Student: What is the target, and where does the binder sit?

Tutor: It is a LexA family protein, possibly just one domain. The site spans helices and adjoining loops, mixing charged, polar and hydrophobic side chains. All structures and binding effects here are computed, not measured.

Student: The target sequence is: MGHHKVDYLTDIQERVLACIREHIAEDGEAPTVAEISVGVGRSVGAVHYQLRELEAKHAIALEPRRARGIRLT

The starting minibinder, our first lead, is: MSLSEEEVREMAREALRRLTKMKGGQKAIAEFLSAMPGSKNPDPEEYANLGLSEEDIEDIVEDFVNKWKNSDDPEVYERILRKLVAAAQ

Predicted complex (target, then binder):
């Protein structure tokens, strides 16, 4: 059973989130979708879906129409 | 009348596999992904070039099964799944 308001993340969702954290730590800004695609080995379209799911699960916030608009919550 | 976890998983997997190979299948996939409760209703253009590998399909199926299993209203997810399956016919 889930605790608190955070839903369970899938394995790929955990990997995407880790990729975002690492990129911010190393480069000082959020990765683009294309950079995440390379980092986790999934297509751009698949990464887009996973980012939407992470947003729905409140793990990130997305700023529309910005290439580096992913923010950690 | 209730579906088992294995049945839900197989139905979703097979439907997604078929739709990735069908003309117009990407629209049905995008509708499926956007219909789930809590979805941000992504712009269909975001999924216009969605090329799903087998790995991507497994990722999506895992997420769907988890949502269905943990939902207070699994009938919503079953209805969405049946629409996906129908589109894959």

Binder Gly51 hydrogen-bonds through its backbone to target Ser43, while Asp59, in helix 3, touches target Ile12 and salt-bridges Arg42. Should Gly51Tyr + Asp59Glu go into affinity maturation?

Tutor: No; it is predicted to undermine binding severely. No reliable pose emerges. Losing a flexible loop glycine or lengthening the acid could be responsible, but this mutant cannot separate them.

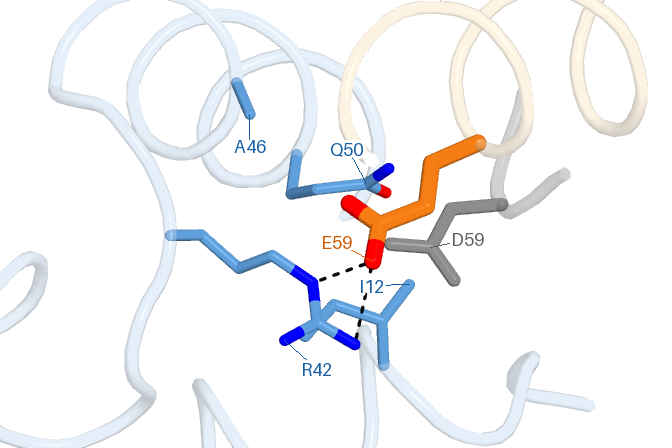
Asp59Glu near target Ile12, Arg42 and Gln50, with the old side chain gray, the new one orange and target residues blue. Each close-up shows one of several predicted models, with close polar atoms joined by dashes; only those that persist from model to model count as bonds in the text.

Student: Glu46, in a binder loop, salt-bridges target Arg52. Is Glu46Asp enhancing, neutral or detrimental?

Tutor: Detrimental, by prediction. Aspartate keeps the bridge and rests against target His48. Since the charge is unchanged, the shorter side chain may simply reach the arginine less comfortably.

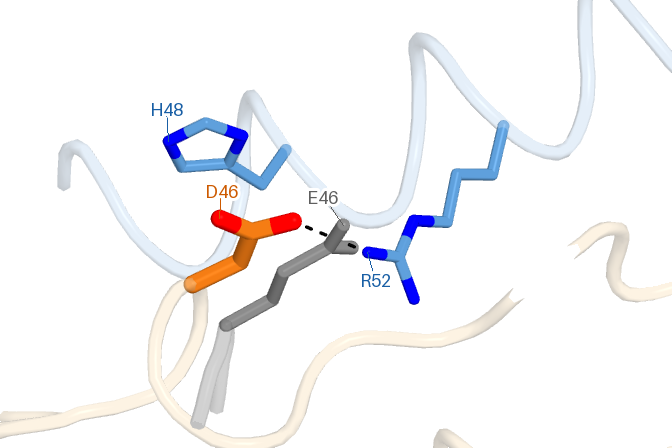
Glu46Asp beside target His48 and Arg52.

Student: What consequence does Glu46Asn have, at that same bridge to target Arg52?

Tutor: Predicted binding becomes much weaker. Asparagine still touches the arginine but cannot form a salt bridge. Being both shorter and neutral probably makes it a poor substitute.

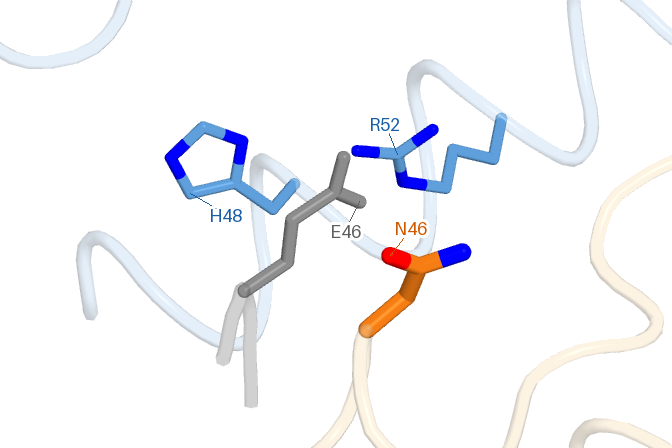
Glu46Asn beside target His48 and Arg52.

Student: Binder loop residue Lys40 touches target Glu55. Asp63, in helix 3, meets target Thr10, hydrogen-bonds to Gln13 and Tyr49, and salt-bridges Lys57, close to the like-charged Glu53. What does Lys40Tyr + Asp63Ala do to affinity?

Tutor: It is expected to lower it sharply, and the binder cannot be placed with confidence. Alanine cannot make those polar bonds, although the bulky tyrosine may also contribute.

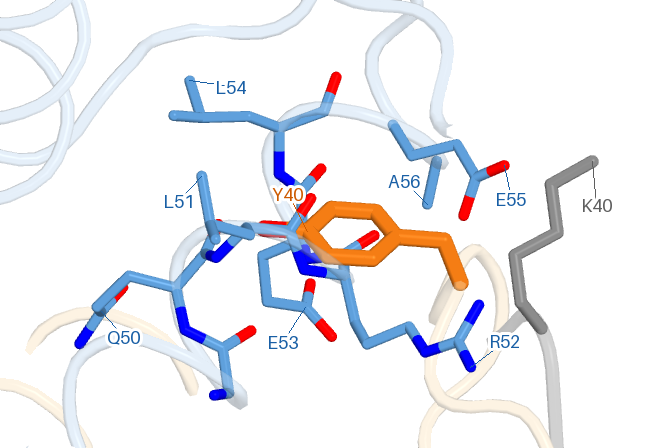
Lys40Tyr, laid onto the earlier design's pose, near target Arg52, Glu55 and Ala56.

Student: Asp63Glu alters that same polar cluster around target Gln13, Tyr49 and Lys57. Better, worse or a tie?

Tutor: Worse, in the prediction. Glutamate retains most contacts, and binder Asn66 now meets target Tyr8, but the hydrogen bond to Tyr49 disappears. The extra length seems to fit this cluster poorly.

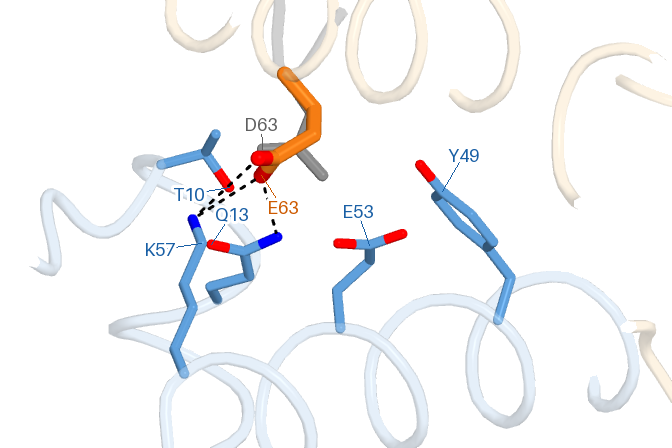
Asp63Glu among target Thr10, Gln13, Tyr49, Glu53 and Lys57.

Student: Next to Asp63, binder Glu62 touches target Thr10 and lies near the acidic Asp11. Does Glu62Gln + Asp63Leu gain or lose affinity?

Tutor: It is predicted to lose a great deal, with no dependable pose. Removing like-charge pairs could help in principle, but leucine's side chain cannot hydrogen-bond. That is a plausible cause, though neither change is isolated.

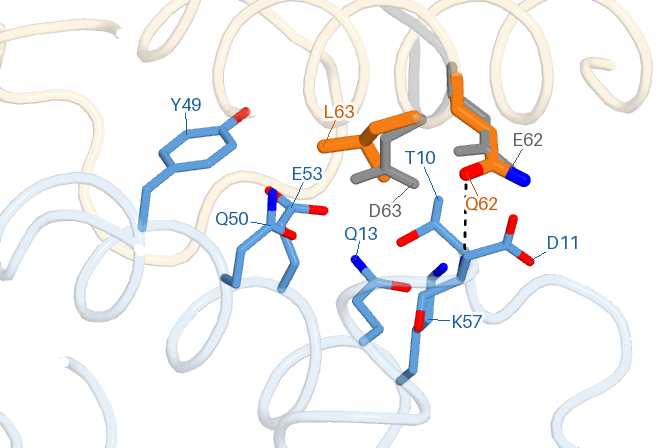
Glu62Gln + Asp63Leu near target Thr10, Asp11, Gln13, Tyr49 and Lys57.

Student: Glu46Ile + Asp63Glu changes the binder's partners for target Arg52 and Tyr49. Is it one to carry forward?

Tutor: No; it seems to undermine modelled binding. Ile46 finds no stable contact, and Glu63 keeps target Gln13 and Lys57 but again misses Tyr49. Asp63Glu is unfavorable alone, so the isoleucine's share is unclear.

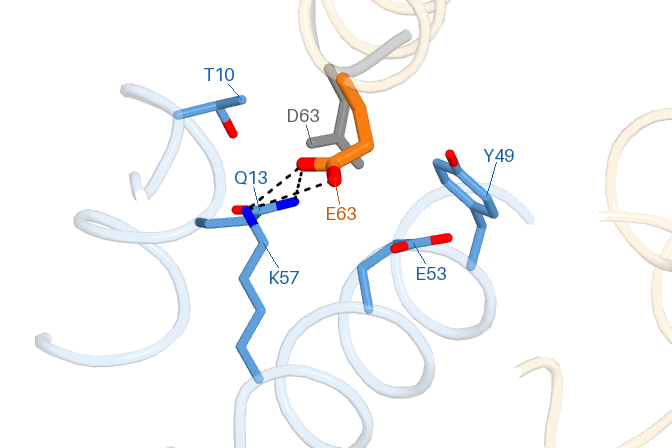
Asp63Glu with target Gln13, Tyr49, Glu53 and Lys57.

Student: Binder loop residue Tyr47 lies against target Tyr49, and Glu62 against target Thr10. How would you classify Tyr47His + Glu62Thr?

Tutor: Strongly detrimental, as computed, and without a trustworthy pose to inspect. The smaller histidine may weaken aromatic packing, or the branched threonine may unsettle helix 3.

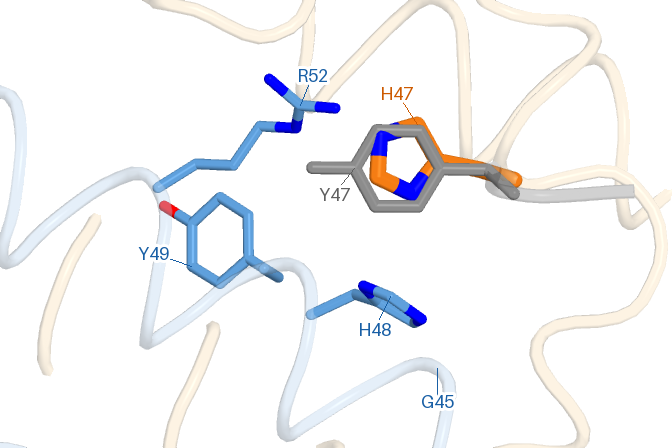
Tyr47His near target Gly45, His48, Tyr49 and Arg52.

Student: Binder loop residue Ser39 has no lasting target contact, and Asn70, in helix 3, only grazes target Tyr8. What follows from Ser39Val + Asn70His?

Tutor: Predicted binding becomes stronger, making this the current lead. His70 settles against Tyr8, while Val39 brushes target Arg52, Glu53 and Ala56. Binder Met36 gains contact with target Glu53, and Lys40 trades its contact with target Glu55 for a backbone hydrogen bond to Arg52. Ring packing and a repositioned loop may both contribute.

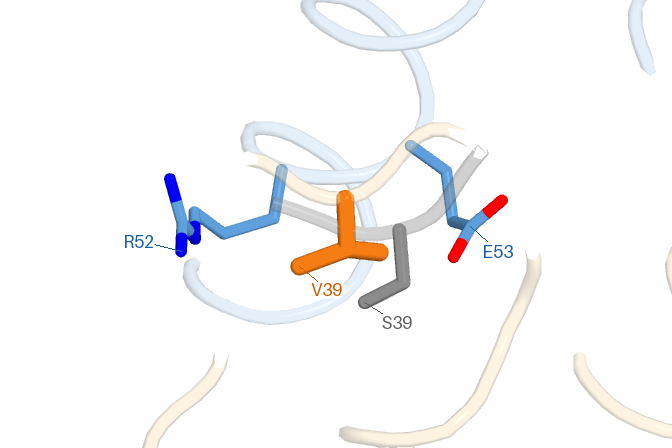
Ser39Val beside target Arg52 and Glu53.

Student: With binder His70 now against target Tyr8, what does His70Val do to affinity?

Tutor: It lowers predicted affinity. Valine makes no steady contact, and binder Met36 loses target Glu53. This suggests that the histidine ring supplies useful reach and surface toward the tyrosine.

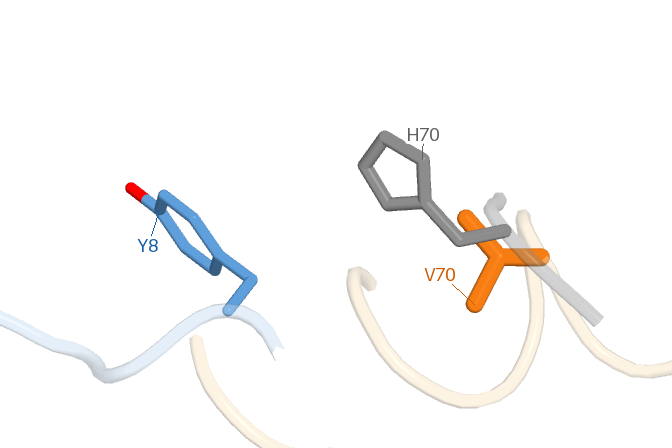
His70Val beside target Tyr8.

Student: Binder loop residue Pro42 just skims target Arg52. Would you tag Pro42Leu better, worse or a tie?

Tutor: Far worse, by prediction. Leucine lies against Arg52, but binder Lys40 loses its backbone bond to that residue, and Met36 loses target Glu53. Proline restricts backbone rotation, so it probably holds the loop in a useful shape.

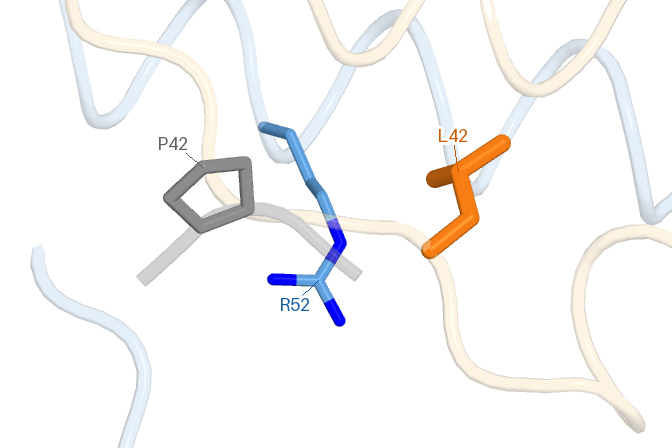
Pro42Leu beside target Arg52, with the old binder laid onto the new pose.

Student: In the binder's loops, Leu50 covers target Gly45 and Ala46, and Asp72 salt-bridges target Lys5. Does Leu50Gln + Asp72Glu gain or lose affinity?

Tutor: Neither; predicted affinity is about the same, so the current lead stays. Gln50 hydrogen-bonds to target Ser43, while Glu72 has no steady partner. Binder Glu46 and Tyr47 gain packing around target Gly45, but the Arg52 salt bridge goes, as do the contacts of binder Met36 and Ile60 with target Glu53 and Tyr49. Gains and losses may cancel.

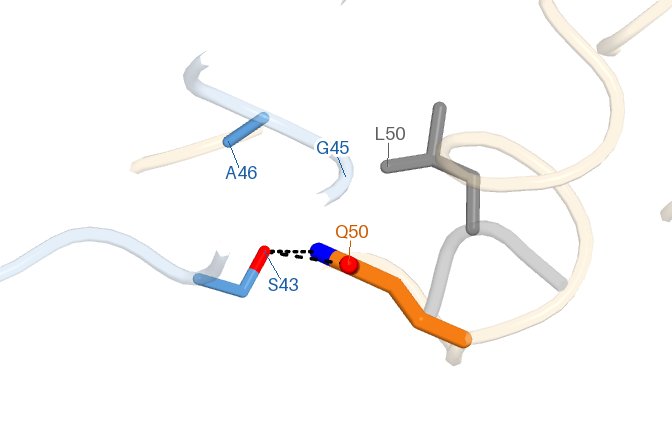
Leu50Gln near target Ser43, Gly45 and Ala46.

Student: In the current lead, the Lys40 backbone bonds to target Arg52. Should Lys40Tyr alone go into affinity maturation?

Tutor: No; it is expected to undermine binding badly, and no convincing pose remains. Here tyrosine is harmful without any change at position 63. Perhaps the loop cannot accommodate its ring, but there are no contacts to confirm that.

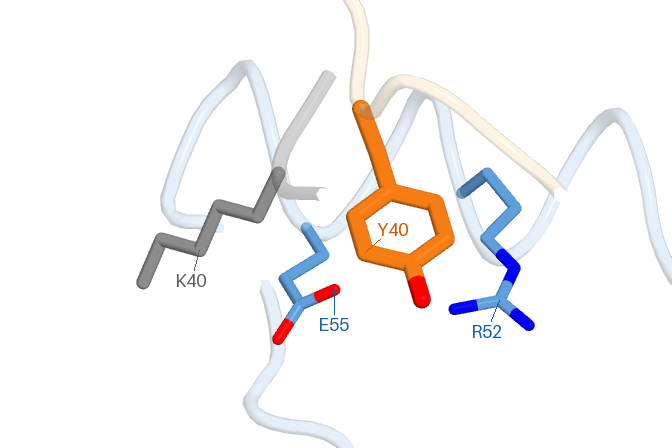
Lys40Tyr beside target Arg52 and Glu55.

Student: Binder Glu46 now touches and hydrogen-bonds to target His48 as well as bridging Arg52, and Asn66, in helix 3, meets target Tyr8. Is Glu46Met + Asn66Met enhancing, neutral or detrimental?

Tutor: Detrimental in the model. Met46 rests on Arg52 and Met66 on Tyr8. Packing shifts around target Tyr49 and Glu53, and binder Lys40 loses its backbone bond. Nonpolar contact probably fails to replace glutamate's polar bonds, although either change could matter.

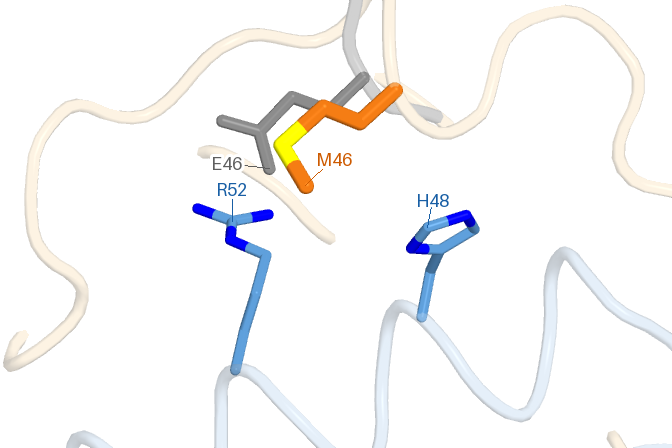
Glu46Met beside target His48 and Arg52.

Student: Binder Asp63 still bonds to target Gln13, Tyr49 and Lys57, with Glu53 nearby. What consequence does Asp63Asn have?

Tutor: Binding is predicted to strengthen, and this mutant becomes the current lead. Asparagine keeps the contact with target Thr10 and hydrogen-bonds to Gln13, Tyr49, Glu53 and Lys57. Its amide is about the size of the acid group but is neutral and can donate hydrogen bonds. Turning repulsion from Glu53 into a bond apparently outweighs losing the salt bridge.

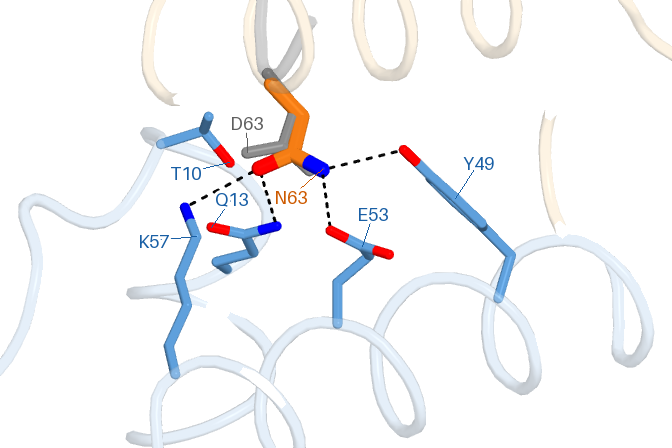
Asp63Asn among target Thr10, Gln13, Tyr49, Glu53 and Lys57.

Student: Binder Asp59 touches target Ile12 and pairs with Arg42. What does Asp59Tyr do to affinity?

Tutor: It lowers predicted affinity greatly, leaving no reliable pose. A large neutral ring cannot keep the salt bridge and may crowd this face of helix 3.

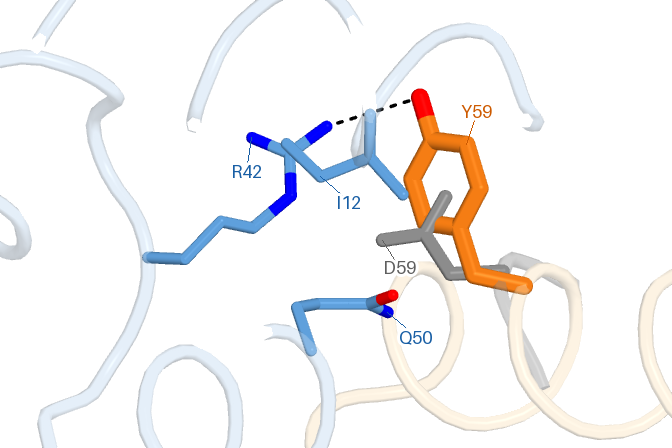
Asp59Tyr near target Ile12, Arg42 and Gln50.

Student: Leu33, in the binder's helix 2, leans on target Tyr49. Is Leu33Phe better, worse or a tie?

Tutor: Roughly a tie, as computed, so leucine stays. Phenylalanine also meets Tyr49, suggesting that either hydrophobic side chain serves. Binder Val39 and Pro42 gain packing against target Arg52, and Asp56 bonds to target Ser43, while binder Asn41 and Glu46 lose hydrogen bonds to target Arg52 and His48, respectively.

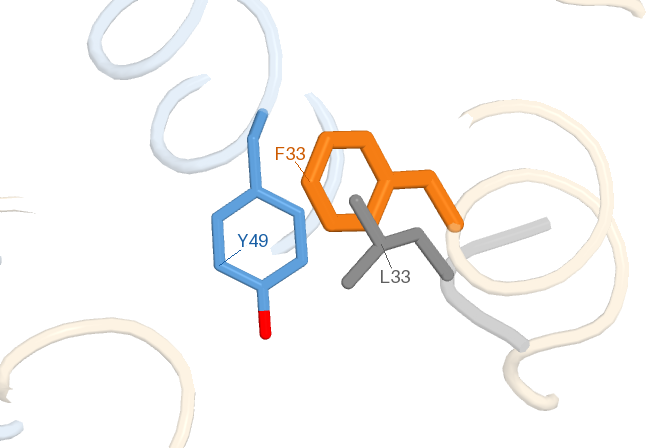
Leu33Phe beside target Tyr49.

Student: Binder loop residue Gly38 lightly touches target Ala56, and binder Glu55, in helix 3, salt-bridges target Arg42. Does Gly38Tyr + Glu55Lys gain or lose affinity?

Tutor: It loses heavily in the prediction. Tyr38 still only grazes Ala56, while Lys55 puts a positive charge against Arg42. Repulsion is a likely cause, though replacing the glycine could also strain the loop.

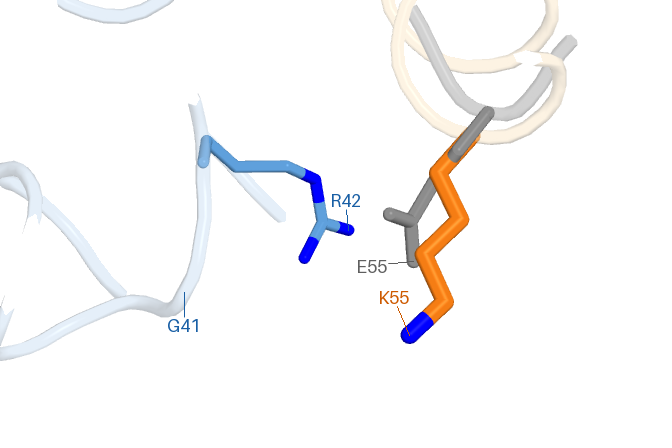
Glu55Lys beside target Gly41 and Arg42.

Student: Which design comes out best overall?

Tutor: The one carrying Ser39Val + Asp63Asn + Asn70His. It is predicted to bind far better than the start, with a confidently modelled interface.

Its sequence is: MSLSEEEVREMAREALRRLTKMKGGQKAIAEFLSAMPGVKNPDPEEYANLGLSEEDIEDIVENFVNKWKHSDDPEVYERILRKLVAAAQ

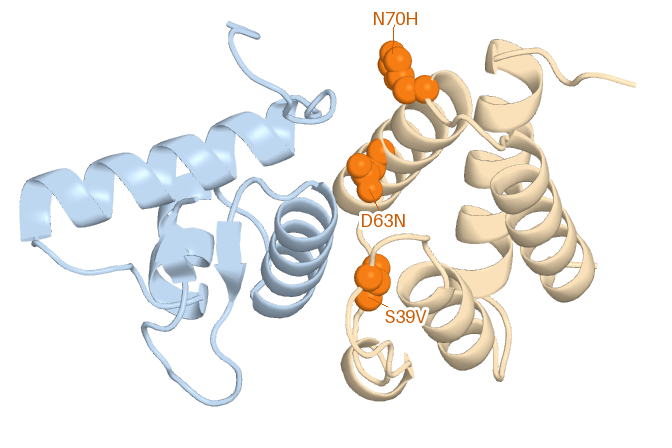
The final complex, with the target pale blue, the binder pale orange and side chains that differ from the start as orange spheres.

Student: What does this target want from a binder?

Tutor: Along helix 3, the predictions favor acids at 55 and 59 facing target Arg42, a compact neutral amide at 63 for the polar cluster, and histidine at 70 against target Tyr8. Binder Lys67 pairs with target Glu53, though no mutant tests it. Binder Leu33, Tyr47 and Ile60 give target Tyr49 hydrophobic surroundings, with phenylalanine tolerated at 33.

In the binder's loops, they favor glutamate at 46 for its reach and charge toward target His48 and Arg52. They also favor keeping Lys40 and Pro42, alongside Val39, in the stretch whose backbone bonds to Arg52. They argue against tyrosine at 40 or 59, a longer acid at 63 and, less certainly, a nonpolar residue at 63 or a positive charge facing target Arg42.